Biochemist: The target is the plasmid mobilization relaxosome protein MobC, from Bacillota.

Target sequence: MAEIEKRHHLHIVLTPRQYRLLCSQAKQCRLTKRAYLASLIEGQPVKSRPSQEIKDLRTEIHHIGNNINQIARSVNAGIAKPEDARRGLYLLDQVYELMFQVANK

Starting binder: NELLKVMKKALKKMLKNLDKADKELQKILEEDDKKSIEEIKAKPLKMPEETKEFREEIQKEIEAAIEKAENQ

Co-folded model of the target and the binder:
Amino acid sequence: MAEIEKRHHLHIVLTPRQYRLLCSQAKQCRLTKRAYLASLIEGQPVKSRPSQEIKDLRTEIHHIGNNINQIARSVNAGIAKPEDARRGLYLLDQVYELMFQVANK
Amino acid sequence: NELLKVMKKALKKMLKNLDKADKELQKILEEDDKKSIEEIKAKPLKMPEETKEFREEIQKEIEAAIEKAENQ
Repeated sequence: MAEIEKRHHLHIVLTPRQYRLLCSQAKQCRLTKRAYLASLIEGQPVKSRPSQEIKDLRTEIHHIGNNINQIARSVNAGIAKPEDARRGLYLLDQVYELMFQVANK
Repeated sequence: NELLKVMKKALKKMLKNLDKADKELQKILEEDDKKSIEEIKAKPLKMPEETKEFREEIQKEIEAAIEKAENQ
């Protein structure tokens, strides 16, 4: 028979700095604020979980790279046209945005 | 053909920057498994200004090449 989990409610007051730290730390660990606090109380090492965001960024890098390689084939074959160059401008914007996200990860 | 030369240069630079970003993210993933919460802080790459300059330079070159190709 499964044991019934009993939860208790607690009201706490945090400074703005403490609240910002709690929010950012829980987000980095991919946990709710409650779960993050519970992990700290239990003495478990709380490990940041940025890895999924990082993996998603790497996935996007590969998608953009594939699109660039499609245009590169036309360029290497000597048949690229202004339309391909306009698509290249769009990809340049995507590369810029991605590099900005990587720099602010 | 100038369009082709500009595109080849631009695409190569884009791929180089993507590779650099991918290697930086790989480094972060490898370190993430070894650190406590206080040690795991994403360090921004120091390239937002370089990235802006990279984009602006290539954009101007591509736009100029498009205009030249279409005016012929």

Structural biologist: Every structure and outcome here is a computed prediction, with no binding measurement behind it.

Biochemist: The first candidate makes the replacement P44I in the binder's second helix, where proline only grazes target N104. What happens?

Structural biologist: Predicted affinity rises sharply, and this becomes the reference, the design we build on and compare against. Isoleucine settles against target I54, M99, V102 and A103. It probably fills a hydrophobic patch, and removing proline may also steady the helix.

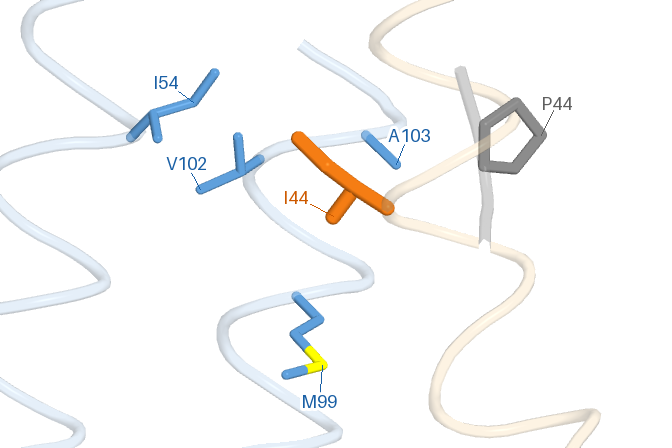
P44I beside target I54, M99, V102 and A103, with the old binder overlaid on the new pose, the old side chain gray, the new orange and target residues blue. The close-ups each come from a single predicted structure, whose polar contacts are dashed; the text goes by what most predictions agree on, which may be fewer bonds.

Biochemist: What about K35L with F54L? Binder K35, in the loop, brushes target R49, while binder F54 has no lasting contact.

Structural biologist: The calculation favors the pair, and both carry forward. Binder L35 makes a backbone hydrogen bond to target R49, and L54 meets target L92. Leucine may fit better there than the bulky ring, but either replacement could account for the gain.

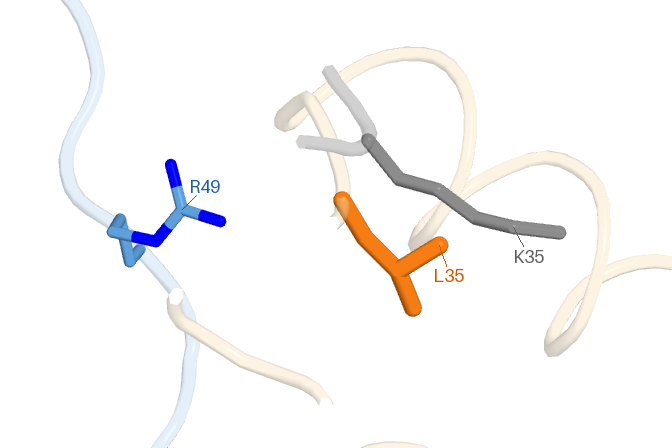
K35L beside target R49.

Biochemist: And L11T with P48A? Binder L11, in the first helix, rests against target I71, A72 and V75; P48 contacts target Y96, M99 and F100.

Structural biologist: Predicted affinity rises, making this the reference. Threonine contacts target I68 and A72, and alanine keeps target Y96 and M99. These contacts don't explain the gain. Alanine may suit the helix better than proline, though its effect isn't isolated.

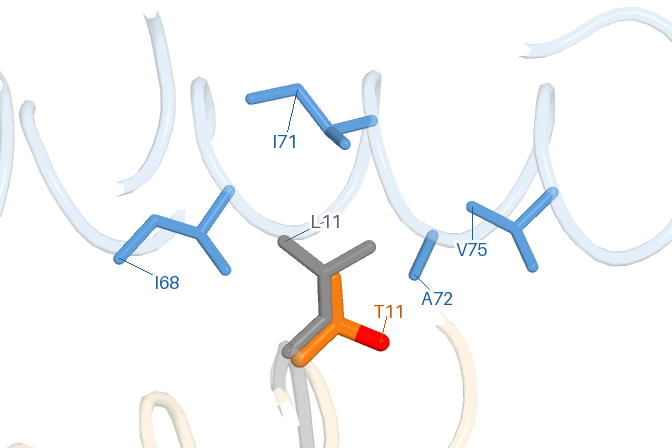
L11T among target I68, I71, A72 and V75.

Biochemist: How do L3F and L29K fare? Binder L3 touches target P82, and L29 lies against target S51, I54 and K55.

Structural biologist: Predicted affinity is about the same, so the reference stays. Phenylalanine adds target A80, K81 and A85, while lysine finds no steady partner. A gain at one end of the helix might offset a loss at the other, or neither may matter much.

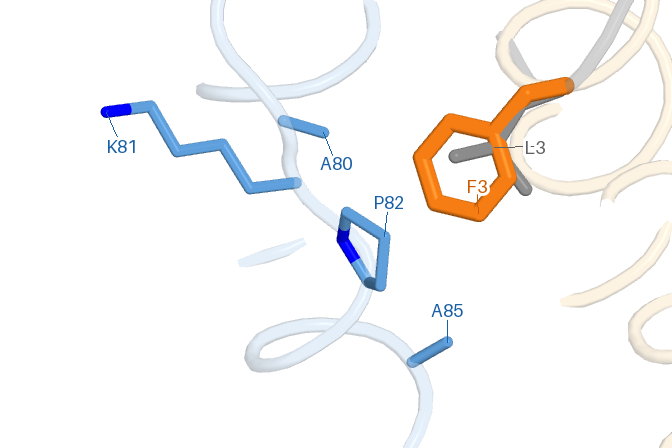
L3F near target A80, K81, P82 and A85.

Biochemist: I37A shortens a side chain early in the second helix that contacts target K47, S48 and R49. Does that matter?

Structural biologist: The calculation shows no real preference, and isoleucine stays. Alanine retains only target K47, suggesting that packing against this target loop contributes little.

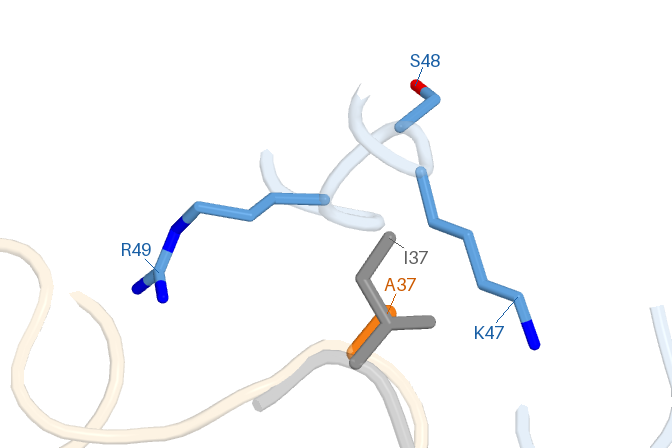
I37A beside target K47, S48 and R49.

Biochemist: What of L25F with L45E? Binder L25 meets target I54, L57 and R58; L45 meets target F100 and A103.

Structural biologist: Predicted affinity holds level, and neither is kept. The ring reaches additionally to target I61 and M99, whereas glutamate only skims target A103 and N104. Added hydrophobic contact at one site may balance its loss at the other.

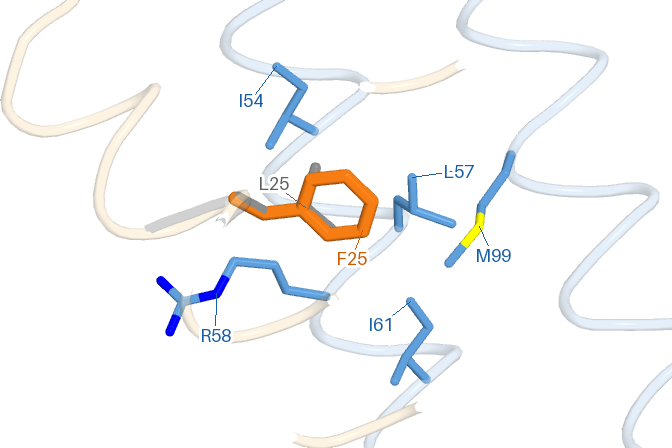
L25F among target I54, L57, R58, I61 and M99.

Biochemist: Consider D22L with I28T. Binder D22 forms a salt bridge with target R58, and I28 scarcely reaches target I54.

Structural biologist: This candidate is neither favored nor disfavored by the calculation, so the reference stands. Leucine lies against target R58 and I61, and threonine remains peripheral. Nonpolar packing may substitute for the charge pair.

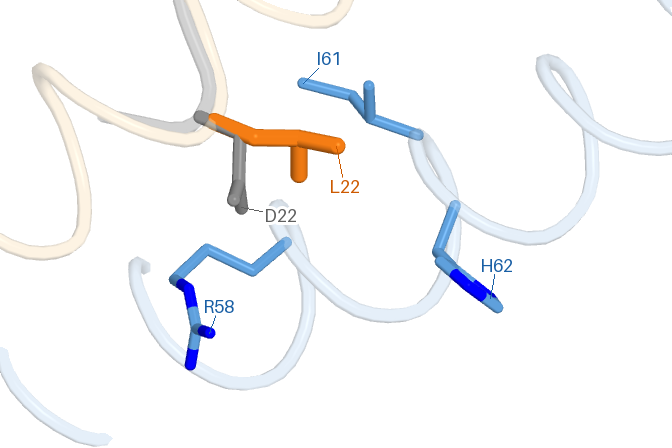
D22L near target R58, I61 and H62.

Biochemist: What if L3F comes with L15T? Binder L3 touches target P82, while L15 covers target G65, I68 and N69.

Structural biologist: There is little change in predicted affinity, and both leucines remain. Phenylalanine again spreads over target A80, K81, P82 and A85, but threonine only brushes target I68 and N69. The ring's wider reach brings no net benefit in either pairing, possibly because each partner sheds contacts.

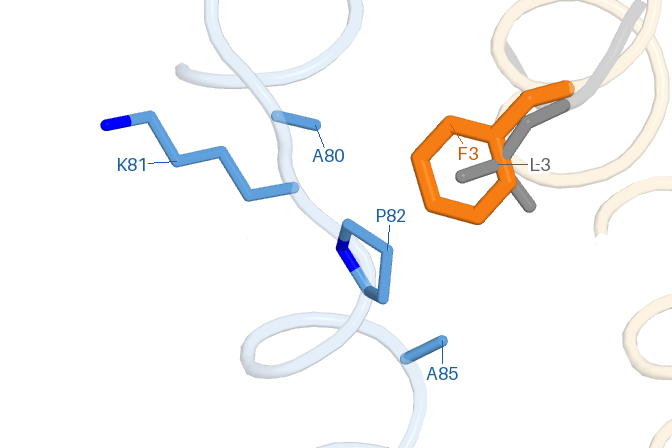
L3F beside target A80, K81, P82 and A85.

Biochemist: And I37V, where the binder's isoleucine contacts target K47, S48 and R49?

Structural biologist: The calculation puts it level with the reference, which we retain. Valine touches only target R49. As with alanine, the lost contacts appear dispensable.

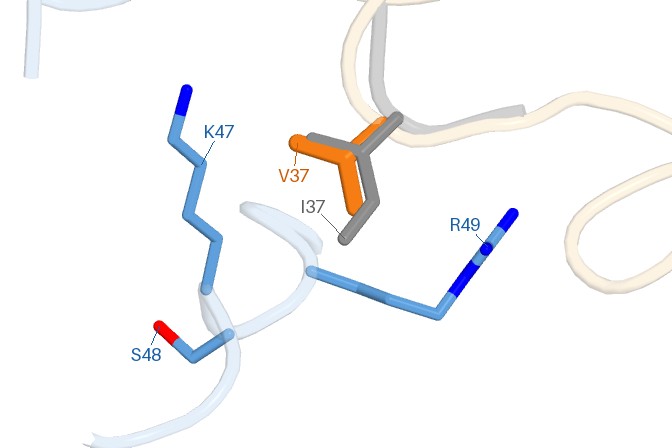
I37V near target K47, S48 and R49.

Biochemist: How about I37Y with I40L? Binder I37 lies along that same loop, and I40 grazes target R49, P50 and I54.

Structural biologist: Predicted affinity hardly moves, so neither carries forward. Tyrosine contacts target K47 and hydrogen-bonds to the backbone of target K105; leucine settles against target P50 and I54. The hydrogen bond may merely replace one with water.

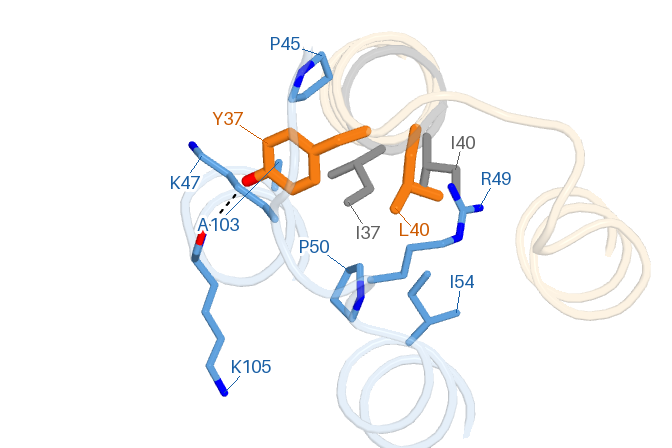
I37Y and I40L with target residues including K47, R49, P50, I54 and K105.

Biochemist: Take L4A with T51I. Binder L4 contacts target V75, G78 and A80, and T51 touches target V95.

Structural biologist: The calculation finds a near tie, leaving the reference in place. Isoleucine reaches target L92, V95, Y96 and M99, a surface suited to a nonpolar side chain, while alanine just skims target V75. The effects may cancel, but the pair cannot establish that.

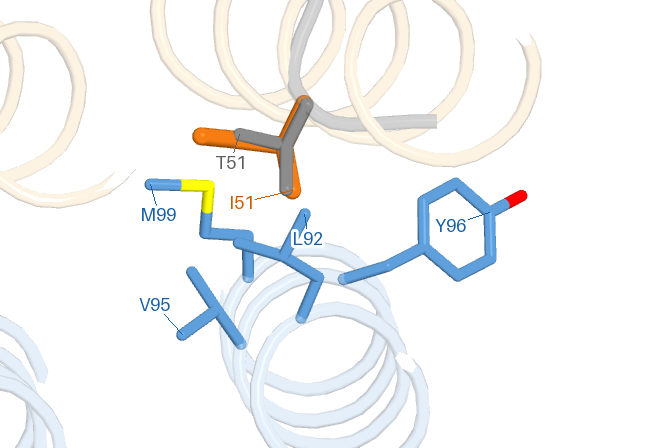
T51I among target L92, V95, Y96 and M99.

Biochemist: What does A21N do? This first-helix alanine has only glancing contact with target I61 and M99.

Structural biologist: It leaves predicted affinity essentially unchanged and isn't adopted. Asparagine rests against target M99, which probably offers its polar amide little reward.

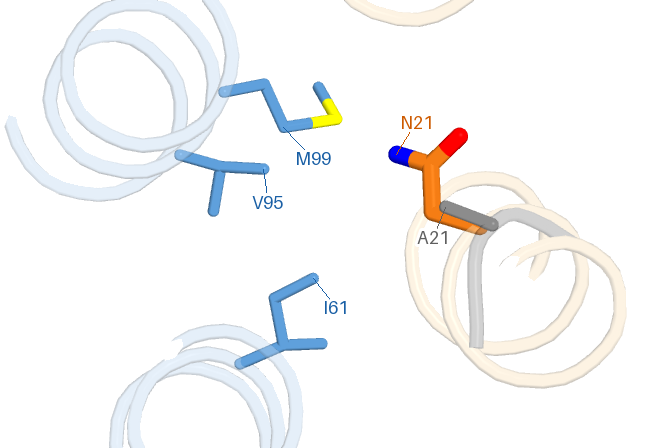
A21N near target I61, V95 and M99.

Biochemist: And L35V with L45I? Binder L35 has the backbone hydrogen bond to target R49, and L45 contacts target F100 and A103.

Structural biologist: Neither design is clearly favored by the calculation, so we keep the reference. Valine preserves the hydrogen bond, plausibly because a backbone interaction needn't require leucine. Isoleucine holds target A103 but loses F100.

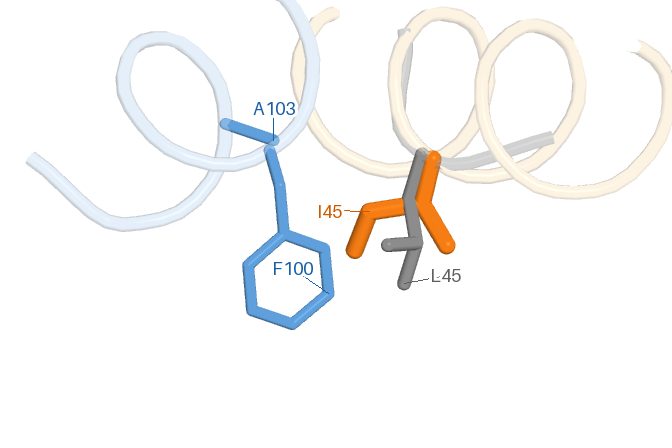
L45I beside target F100 and A103.

Biochemist: What follows from M14F with L29E? Binder M14 sits against target I68, G88 and L92, and L29 against target S51, I54 and K55.

Structural biologist: Predicted affinity is similar, and the reference is unchanged. Phenylalanine keeps methionine's partners, apparently serving the same hydrophobic role. Glutamate retains target I54 and forms a salt bridge with target R58, perhaps compensating for lost packing.

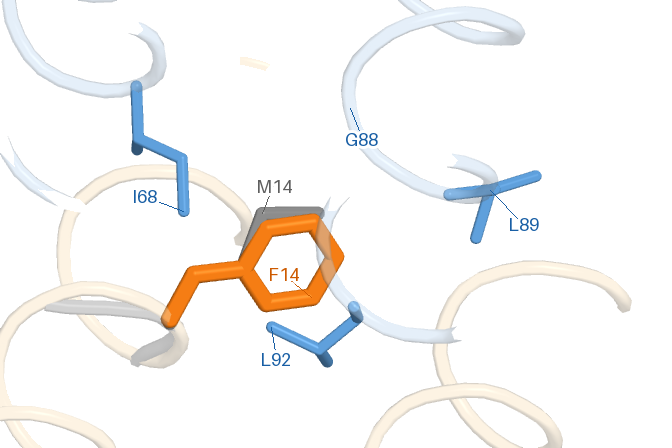
M14F among target I68, G88, L89 and L92.

Biochemist: How does I37K with M47Q compare? Binder I37 contacts target K47, S48 and R49; M47 touches target M99.

Structural biologist: They come out about even in the calculation, and the pair isn't kept. Glutamine still meets target M99. Lysine only grazes target K105, and binder L35 loses its hydrogen bond to target R49. The positively charged loop may repel lysine, yet those lost contacts carry no evident net cost.

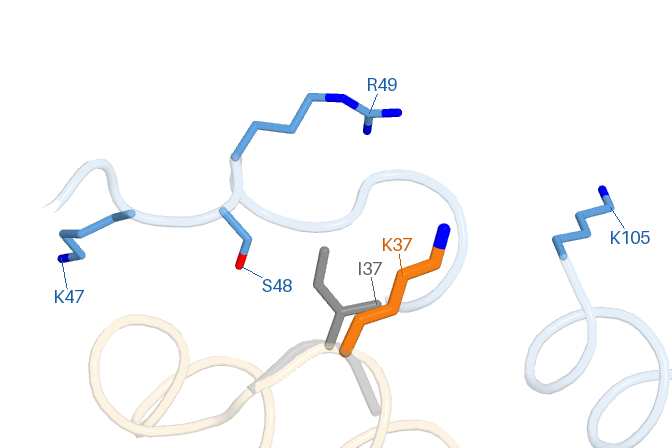
I37K with target K47, S48, R49 and K105.

Biochemist: What about R55K? Binder R55 lies against target L89, L92 and D93, forming a salt bridge with that aspartate.

Structural biologist: Predicted affinity stays roughly where it is, and arginine remains. Lysine loses target L89 but keeps L92 and the D93 salt bridge, so either positive side chain seems adequate.

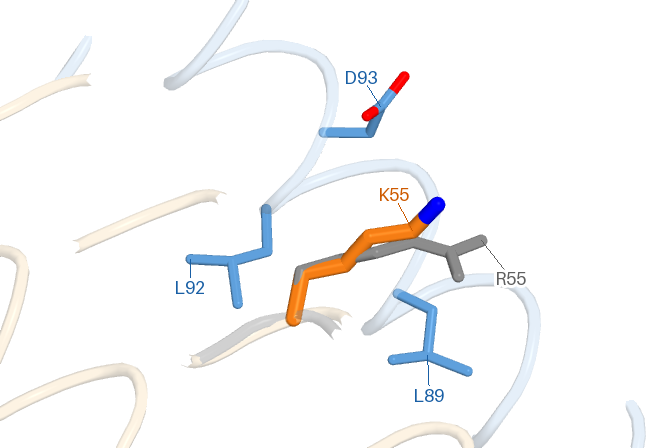
R55K beside target L89, L92 and D93.

Biochemist: Which design is best overall?

Structural biologist: The third candidate, carrying L11T, K35L, P44I, P48A and F54L, with predicted affinity far above the start.

Its sequence: NELLKVMKKATKKMLKNLDKADKELQKILEEDDKLSIEEIKAKILKMAEETKELREEIQKEIEAAIEKAENQ

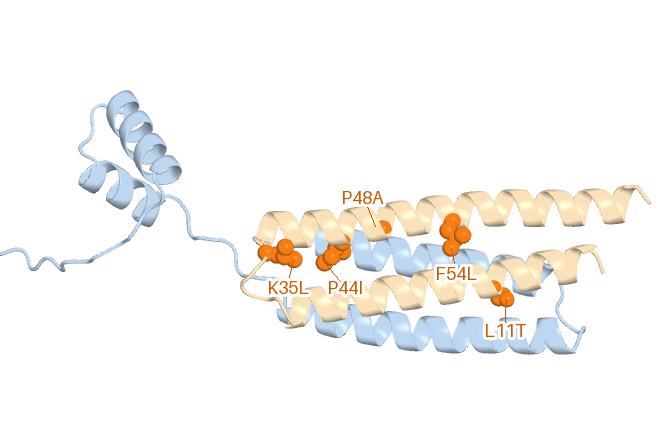
The whole final complex, with the target pale blue, the binder pale orange and side chains that differ from the start as orange spheres.

Biochemist: So what does MobC want from a binder?

Structural biologist: The predictions favor two helices covering its long hydrophobic surface. The clearest evidence supports isoleucine at binder position 44, against target I54, M99 and A103. Binder L4, M7, M14, L15, L18 and L25 supply nonpolar packing along the first helix, and L45, L54, I58 and I62 along the second, though their individual contributions aren't isolated. Small side chains suffice at binder positions 11 and 48.

In the models, a positive residue at binder position 55 complements target D93, while aspartate or leucine at position 22 can meet target R58. Binder position 37 tolerates varied chemistry, and extra contacts near the target's loops don't reliably help. The predictions argue for avoiding proline in the second helix, most clearly at position 44 and tentatively at 48.